# Mutational analysis of a nanobody designed against YtxJ

The target was the bacillithiol system redox-active protein YtxJ from *Gracilimonas*, and the binder was a 113-residue nanobody (VHH).

Target sequence: MNFFKTLGNIFSNQGREEELTSSESGWNRVSSEKEVDEIILSSNHKTQVLYKHSTRCATSFFALQNLKSISEEKIKKTDFYLIDVIGQRNIAGYISQQLHVRHESPQVLILRDGKVVWHGSHHMVQTDNVVRYL

Starting nanobody sequence: QVQLQESGGGLVQAGGSLRLSCAASGNILSANSMGWYRQAPGKEREFVAAIYRDGSSSYADSVKGRFTISRDNAKNTVYLQMNSLKPEDTAVYYCASLGRQYWGQGTQVTVSS

Backbone model:
């Protein structure tokens, strides 16, 4: 259910990494190039947020905790997607190729009208920055 | 140096057919999923059809069953076959990559009643 709670479990000694991509909190996984293309098309109608996350990086985990403070009202008006850059390297690369944004992790890309209206990496992955473009 | 060039537009009567072509340069077609968009006078640009790199396609509801997108990799060309045309299909039609990095100049389609 809670996307951020699931990520917390990955930093435990249990190492349940696959639960990150199956969120019930309104975040969706991305598993194919076609799904990336469909997200780009969907941005013509509704804001799309892509989050590139690394399970090998504590900074990536703390960046996700910051995103937890986005209000549920804004989450309902936006589609959110998680990409595991370790397990889905080809998807992360495809996003960079199609949207012409250098791959970084953690990284957020916000899409509207088929194009990136904002992106931020590392310390820039913060609620205040993201909410400005929702 | 045009990277995407549309052709095949023109005047056609309602109920008629028209085929648009989009000639791509370089590796644009092989490296990108492609789409057709249209813009009618006084309206915002809207999605029409997409063809993905895996060969599958998707369509706006307003054109489903009437339009077919296809590609010919040997000719480096994307096509839009438009059947059962209606006056509301009148627009400038653009070929583009889905991320809109590459965008054509457009071709006019006019459907008379």
């Amino acid at each position: 259910m809670n996307f951020f709670k699931t990520l917390g479990n990955i930093f435990s000694n249990q190492g349940r990494e696959e639960e990150l991509t199956s969120s019930e909190s309104g975040w969706n996984r991305v598993s194919s190039e076609k799904e990336v293309d469909e997200i780009i098309l969907s941005s013509n109608h509704k804001t799309q947020v892509l989050y590139k996350h690394s399970t090998r990086c504590a900074t990536s985990f703390f960046a996700l905790q910051n995103l937890k403070s986005i209000s549920e009202e804004k989450i309902k008006k936006t589609d959110f997607y998680l990409i595991d850059v370790i397990g889905q390297r080809n998807i992360a690369g495809y996003i960079s190729q199609q949207l012409h944004v250098r791959h970084e992790s953690p990284q957020v890309l916000i899409l509207r009208d088929g194009k990136v209206v904002w992106h931020g990496s590392h310390h820039m992955v913060q609620t205040d920055n993201v909410v400005r473009y929702l | 140096q045009v990277q995407l060039q549309e052709s095949g537009g023109g005047l056609v009567q309602a109920g008629g057919s028209l085929r648009l072509s989009c000639a791509a340069s370089g590796n644009i077609l092989s490296a990108n999923s492609m789409g057709w968009y249209r813009q009618a006078p006084g309206k915002e640009r809207e999605f029409v059809a997409a063809i993905y790199r895996d060969g599958s396609s998707s369509y706006a509801d307003s054109v489903k069953g009437r339009f077919t997108i296809s590609r010919d990799n040997a000719k480096n060309t994307v096509y839009l076959q438009m059947n059962s045309l209606k006056p509301e299909d009148t627009a400038v039609y653009y070929c583009a990559s889905l991320g809109r990095q590459y965008w054509g100049q457009g071709t006019q389609v006019t459907v008379s009643s």

Residues are numbered sequentially along each chain, without an antibody numbering scheme. The site on the target comprised two helical stretches, Glu33 to Asn44 and Tyr94 to Leu99, together with loop residues at His100 and around Asp113. It was largely polar, with a hydrophobic patch at Leu41. The nanobody met it with all three complementarity-determining regions (CDRs) and its framework residue Phe47.

All structures and outcomes were computational predictions, with nothing measured in the laboratory. Each trial mutated the best design so far, termed the template, and only mutations that improved on it were carried forward.

## 1. Ser56Ile/Leu98Thr/Arg100Lys

The binding prediction for Ser56Ile/Leu98Thr/Arg100Lys was a large loss. In the template, Ser56 of CDR2 hydrogen-bonded to target Lys34. In CDR3, Leu98 lay against target Asp37 and Leu41, while Arg100 hydrogen-bonded to target Asn44 and the Asp113 backbone. The variant could not be placed reliably on the target. Threonine offers less hydrophobic surface than leucine, and lysine fewer hydrogen-bonding options than arginine, but the loss could not be assigned to any one mutation.

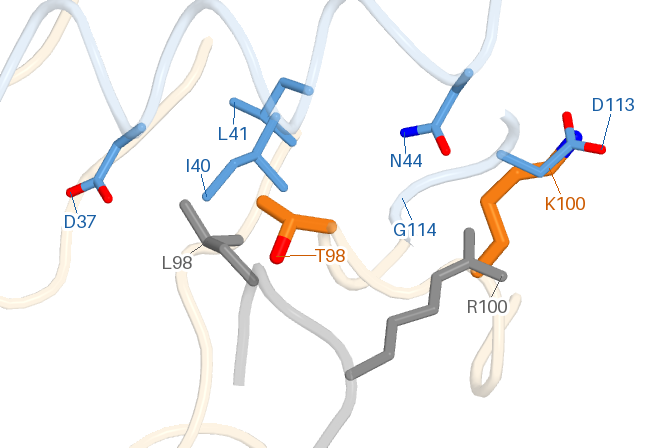
Leu98Thr and Arg100Lys near target Asp37, Leu41, Asn44 and Asp113, with old side chains in gray, new ones in orange and target residues in blue. Throughout, dashed lines are the polar contacts of just the one model drawn; the discussion ignores those that don't recur across predictions.

## 2. Tyr52Gln/Ser56Ala/Arg100Lys

Relative to the template, Tyr52Gln/Ser56Ala/Arg100Lys was predicted to be highly detrimental to binding. Tyr52 of CDR2 had covered target Lys34, Asp37, Glu38 and Leu41, a helical face that a flexible glutamine would probably cover less well. No dependable pose emerged. Arg100Lys was shared with the first trial, but because it was not tested alone, its part remained uncertain.

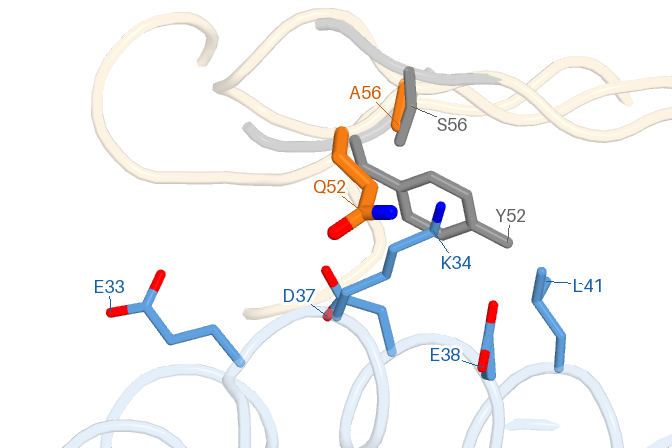
Tyr52Gln and Ser56Ala, overlaid on the template's pose, beside target Lys34, Asp37, Glu38 and Leu41.

## 3. Gln101Ile

With Gln101Ile, predicted affinity for the target worsened. Gln101 of CDR3 had rested against target His100, whereas the variant's position on the target was uncertain. Isoleucine branches close to the backbone and has no amide group, so it may have been a poor match for this polar neighbor.

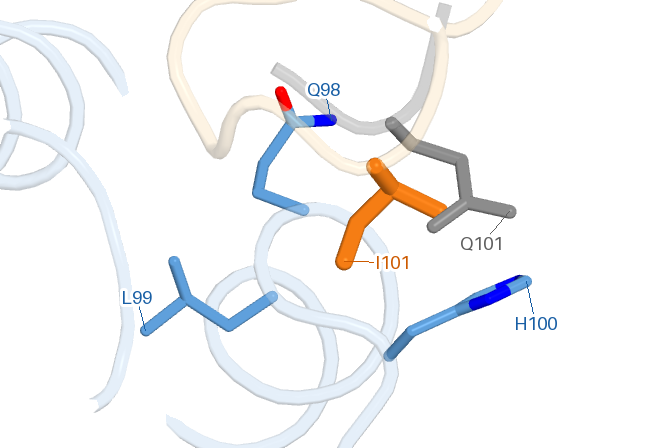
Gln101Ile beside target Gln98, Leu99 and His100.

## 4. Asp54Glu

Asp54Glu ranked better than the template and was carried forward. Asp54 of CDR2 had only grazed target Lys34, while glutamate, one methylene longer, packed against it. The extra reach plausibly suited the oppositely charged lysine, although no salt bridge was modelled.

Elsewhere, binder Ser33 gained a hydrogen bond to target Tyr94 and another, through its backbone, to target Gln98. Binder Arg53 gained one to target Gln97, while binder Ser56 lost its bond to target Lys34. The benefit may therefore have been spread across the interface.

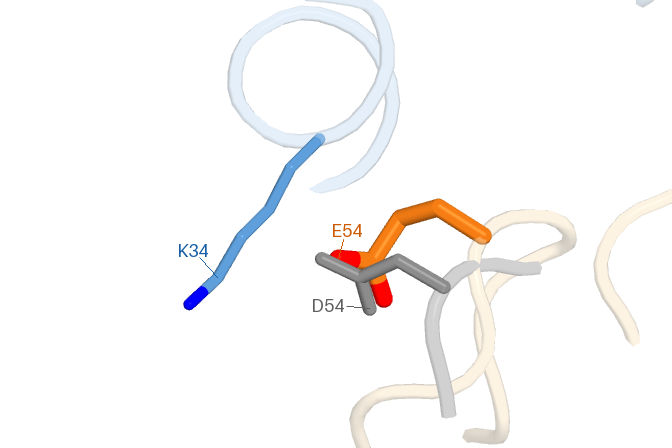
Asp54Glu beside target Lys34.

## 5. Tyr102Gln

For Tyr102Gln, the computed effect on binding was a large loss. The ring of Tyr102 in CDR3 had leaned on target His100, and with glutamine the complex was no longer predicted with confidence. That contact alone seemed too modest to explain the effect; the ring may also have supported the shape of CDR3.

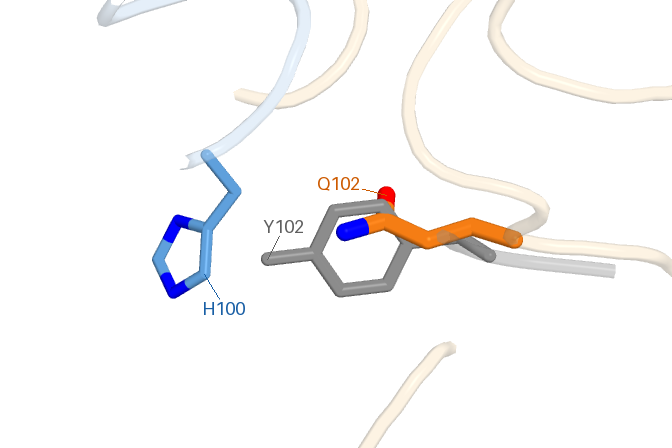
Tyr102Gln beside target His100.

## 6. Ala31Ile/Tyr52Ala/Arg53Ile

Ala31Ile/Tyr52Ala/Arg53Ile was expected to impair binding severely relative to the template. The backbone of Ala31 in CDR1 had hydrogen-bonded to target Gln98. Arg53 of CDR2 had formed a salt bridge with target Glu33, packed against Tyr94 and hydrogen-bonded to Gln97. The mutations removed both this charged side chain and the adjacent ring of binder Tyr52, and no reliable pose remained. Either removal could have been costly, but the three changes were not separated.

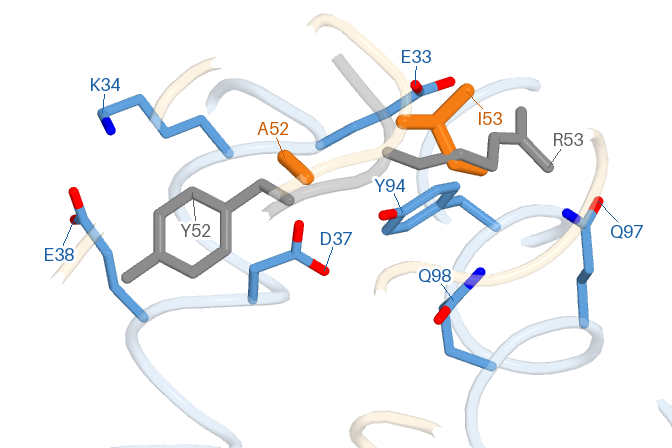
Arg53Ile and Tyr52Ala among target Glu33, Lys34, Asp37, Glu38, Tyr94 and Gln97.

## 7. Leu98Ile

Leu98Ile lowered the modelled affinity. In CDR3, isoleucine kept leucine's contacts with target Asp37 and Leu41 and added one with target Ile40, so the contacts did not explain the result. The two side chains are isomers, which suggested that shape mattered: branching at the β-carbon may have fitted the loop less comfortably.

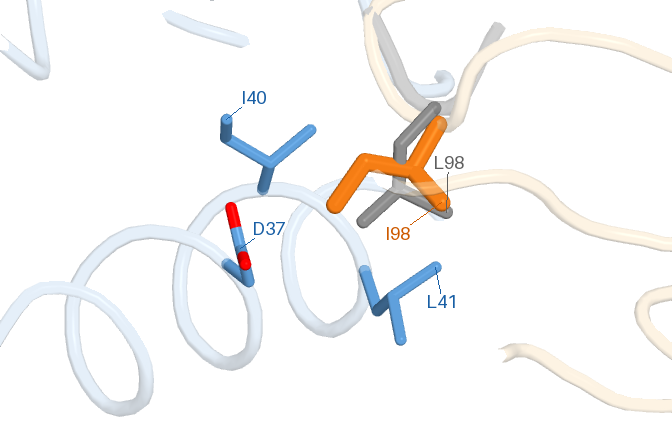
Leu98Ile against target Asp37, Ile40 and Leu41.

## 8. Ser56Ala

Ser56Ala compared unfavorably with the template. Binder Ser56 had already lost its hydrogen bond in trial 4, and both serine and alanine made only glancing contact with target Lys34. The interface thus offered no clear explanation, though the hydroxyl may have had a role within CDR2 itself.

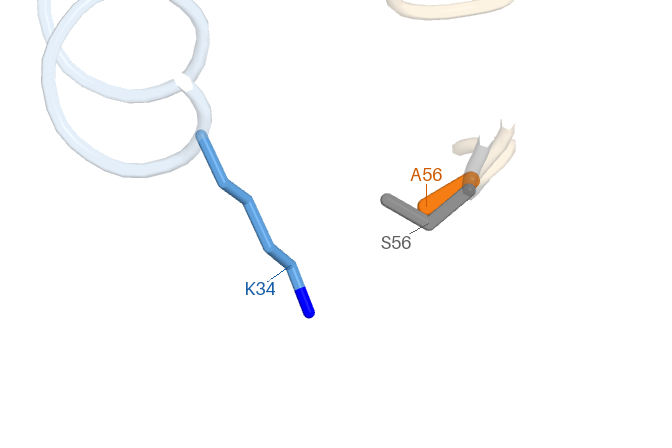
Ser56Ala near target Lys34.

## 9. Asn32Tyr

The binding prediction for Asn32Tyr was a gain, and it joined Asp54Glu in the template. Asn32 of CDR1 had scarcely reached target Gln97, Gln98 and His100. Tyrosine packed against these residues and hydrogen-bonded to the histidine. A large ring with a polar tip probably suited this location because it could span the gap while remaining compatible with polar neighbors.

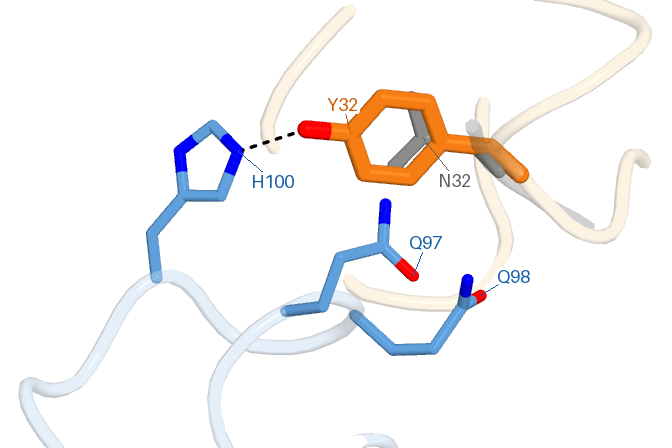
Asn32Tyr beside target Gln97, Gln98 and His100.

## 10. Ser33Tyr

Ser33Tyr was predicted to be strongly detrimental to binding compared with the template. Ser33 of CDR1 had linked the two target helices, hydrogen-bonding to Asp37 and Tyr94 and, through its backbone, to target Gln98. The variant had no well-defined pose. Tyrosine retains a hydroxyl but holds it much farther out, on a ring for which there was probably no room.

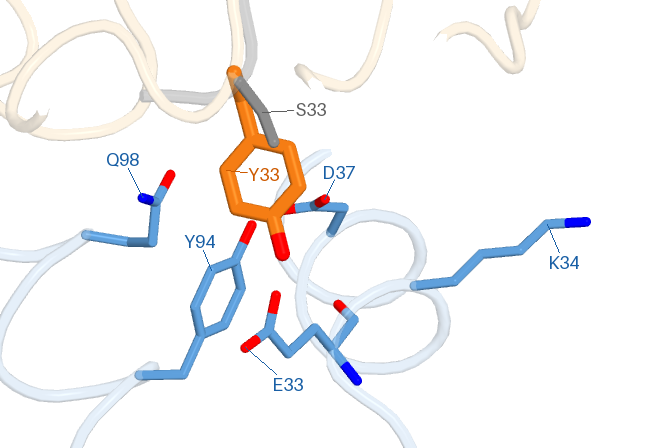
Ser33Tyr, overlaid on the template's pose, among target Glu33, Lys34, Asp37, Tyr94 and Gln98.

## 11. Ala31Pro/Tyr52Phe/Arg100Gln

With Ala31Pro/Tyr52Phe/Arg100Gln, predicted affinity improved, and all three mutations entered the template. Binder Pro31 kept the backbone hydrogen bond to target Gln98 but lost one that alanine had by then made to Gln97. Binder Phe52 covered the same residues as tyrosine, suggesting that the ring sufficed for this packing. Binder Gln100 kept the bond to the target Asp113 backbone and contact with Gly114, but gave up arginine's bond to Asn44 and its packing against Asp113 and Lys115.

Elsewhere, binder Leu98 gained contact with target Ile40, while binder Tyr32 lost its packing against target Gln98 and His100 and its hydrogen bond to the latter. With so much lost, the contacts did not readily account for the improvement. Proline may have stiffened CDR1, but no mutation could be credited individually.

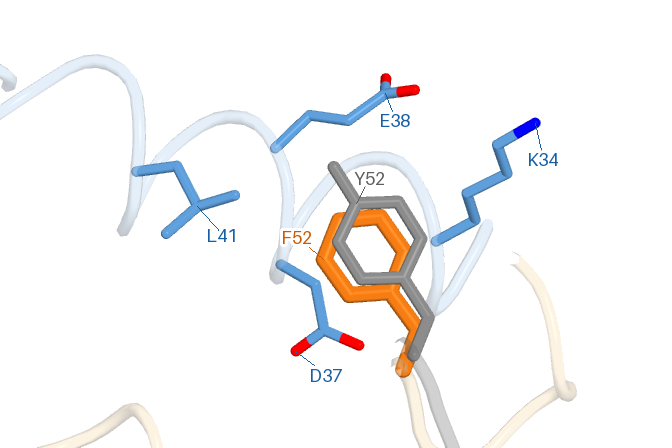
Tyr52Phe against target Lys34, Asp37, Glu38 and Leu41.

## 12. Ser33Gln

Ser33Gln ranked far below the new template. Binder Ser33 had retained its bonds to target Asp37, Tyr94 and Gln98, and the variant could not be positioned with confidence. Glutamine, like tyrosine, can form hydrogen bonds, so the two results together implied that small size was important between the helices.

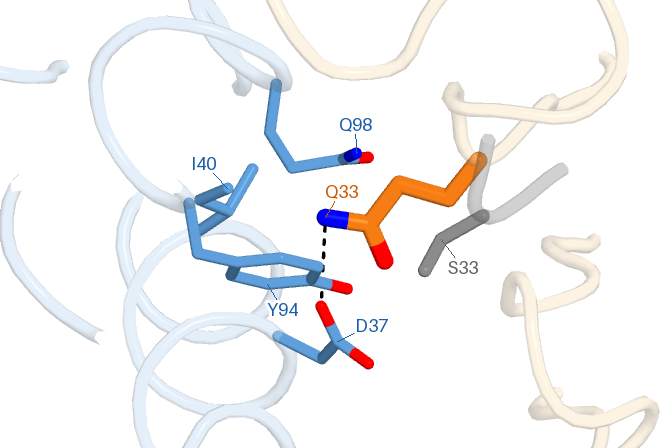
Ser33Gln among target Asp37, Ile40, Tyr94 and Gln98.

## 13. Ser58His

The binding prediction for Ser58His was essentially no change, and serine was retained. Ser58 of CDR2 had just brushed target Leu41, whereas histidine packed against it. Meanwhile, binder Gln101 lost its packing against target Leu99 and its hydrogen bond to that residue's backbone. The gain in one place may have been offset by the loss in the other.

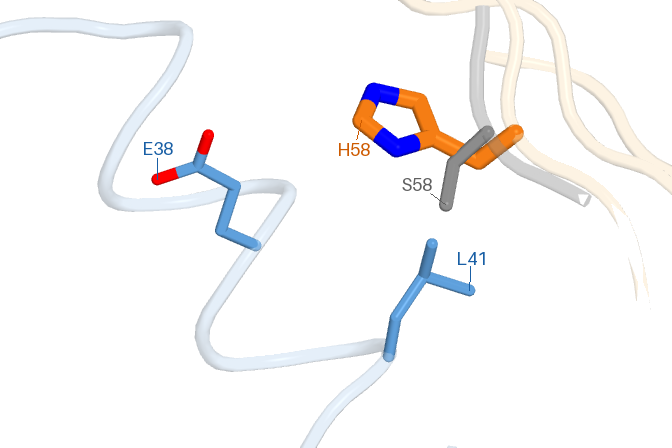
Ser58His near target Glu38 and Leu41.

## 14. Ser57Thr/Gln100Gly/Gln101Arg

Ser57Thr/Gln100Gly/Gln101Arg was expected to weaken binding relative to the template. Position 57 of CDR2 made no consistent target contact with either side chain. Binder Gly100 lacked glutamine's bond to the target Asp113 backbone and hardly reached Gly114. Binder Arg101 still met target His100, but lost glutamine's bonds to the backbone of target Gln98 and Leu99 and its packing against Leu99. Binder Leu98 also lost contact with target Ile40. Poorer anchoring of CDR3 was a plausible cause, although the individual contributions were unresolved.

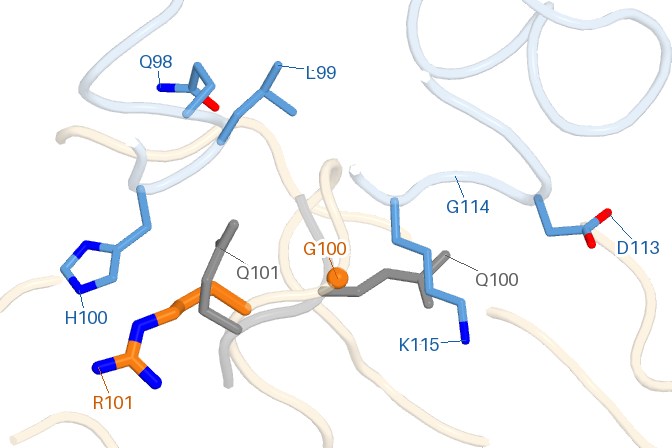
Gln101Arg and Gln100Gly beside target Gln98 to His100 and Asp113 to Lys115.

## 15. Tyr102Phe

Tyr102Phe roughly maintained the predicted affinity and was not adopted. Phenylalanine lacked tyrosine's steady contact with target His100, while binder Pro31 gained a backbone hydrogen bond to target Gln97 and binder Tyr32 packed against the same residue. Set beside Tyr102Gln, this suggested that the aromatic ring mattered more than the hydroxyl or the histidine contact.

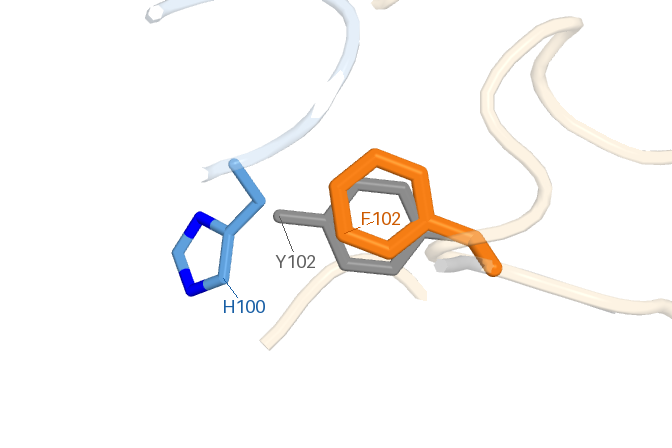
Tyr102Phe near target His100.

## 16. Tyr102Trp

Tyr102Trp ranked about level with the template, which kept its tyrosine. Tryptophan preserved the contact with target His100. Binder Tyr32 gained packing against target Gln97, while binder Gln101 lost its packing and hydrogen bond with target Leu99. Position 102 thus appeared to accept aromatic side chains of different sizes, with no evident benefit from extra bulk.

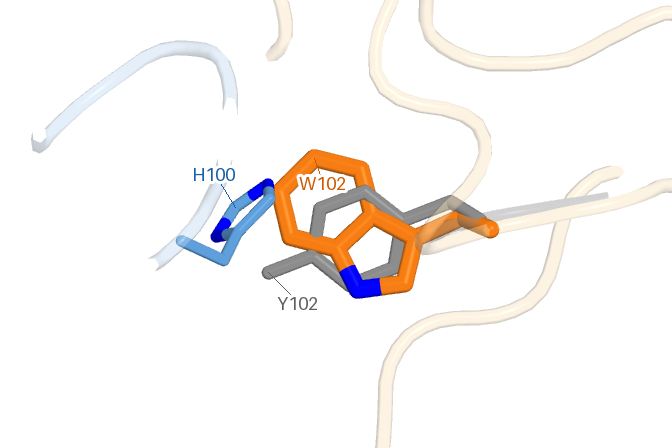
Tyr102Trp beside target His100.

## 17. Leu98Val

For Leu98Val, the computed effect on binding was a loss, and leucine was retained. The shorter valine still touched target Ile40 and Leu41 but no longer reached Asp37. Binder Ala50 also lost contact with target Leu41, although binder Ser56 gained one with target Lys34. Reduced reach may have contributed, but isoleucine had kept the Asp37 contact and also ranked lower, making β-branching the more consistent interpretation.

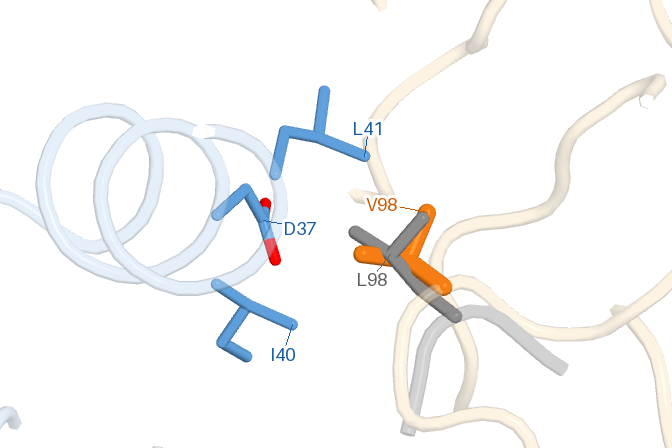
Leu98Val against target Asp37, Ile40 and Leu41.

## The final design and the preferences of the site

The best design was that of trial 11, carrying Ala31Pro/Asn32Tyr/Tyr52Phe/Asp54Glu/Arg100Gln. It ranked far above the starting nanobody, and its interface was predicted with confidence.

Final nanobody sequence: QVQLQESGGGLVQAGGSLRLSCAASGNILSPYSMGWYRQAPGKEREFVAAIFREGSSSYADSVKGRFTISRDNAKNTVYLQMNSLKPEDTAVYYCASLGQQYWGQGTQVTVSS

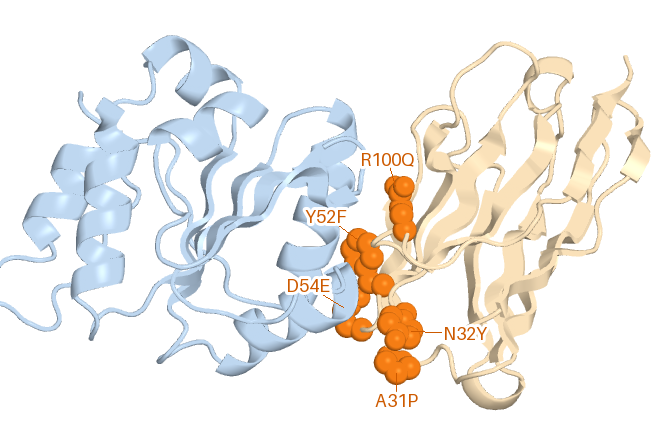
The final complex, with the target in pale blue, the nanobody in pale orange and side chains that differ from the start as orange spheres.

The predictions favored a binder that surrounded target Leu41 with hydrophobic side chains, here Phe47, Ala50, an aromatic ring at position 52 and leucine at 98. Beside these, a small serine at binder position 33 linked the two helices. Binder Arg53 paired with target Glu33, and glutamate at binder position 54 reached target Lys34 better than aspartate.

In CDR3, the favored design used glutamines at 100 and 101 to hydrogen-bond to the target backbone, followed by an aromatic residue at 102. In CDR1, tyrosine was preferred to asparagine at 32, although its initial contacts did not all persist. Binder Pro31, Phe52 and Gln100 were supported only as a group.

The predictions argued against bulky residues at binder position 33, β-branched residues at 98, isoleucine at 101, glutamine at 102 and alanine at 56. Combinations that removed the ring at 52 were also strongly disfavored. Overall, they favored side chains whose size and shape matched their position, and added contact alone did not ensure a better design.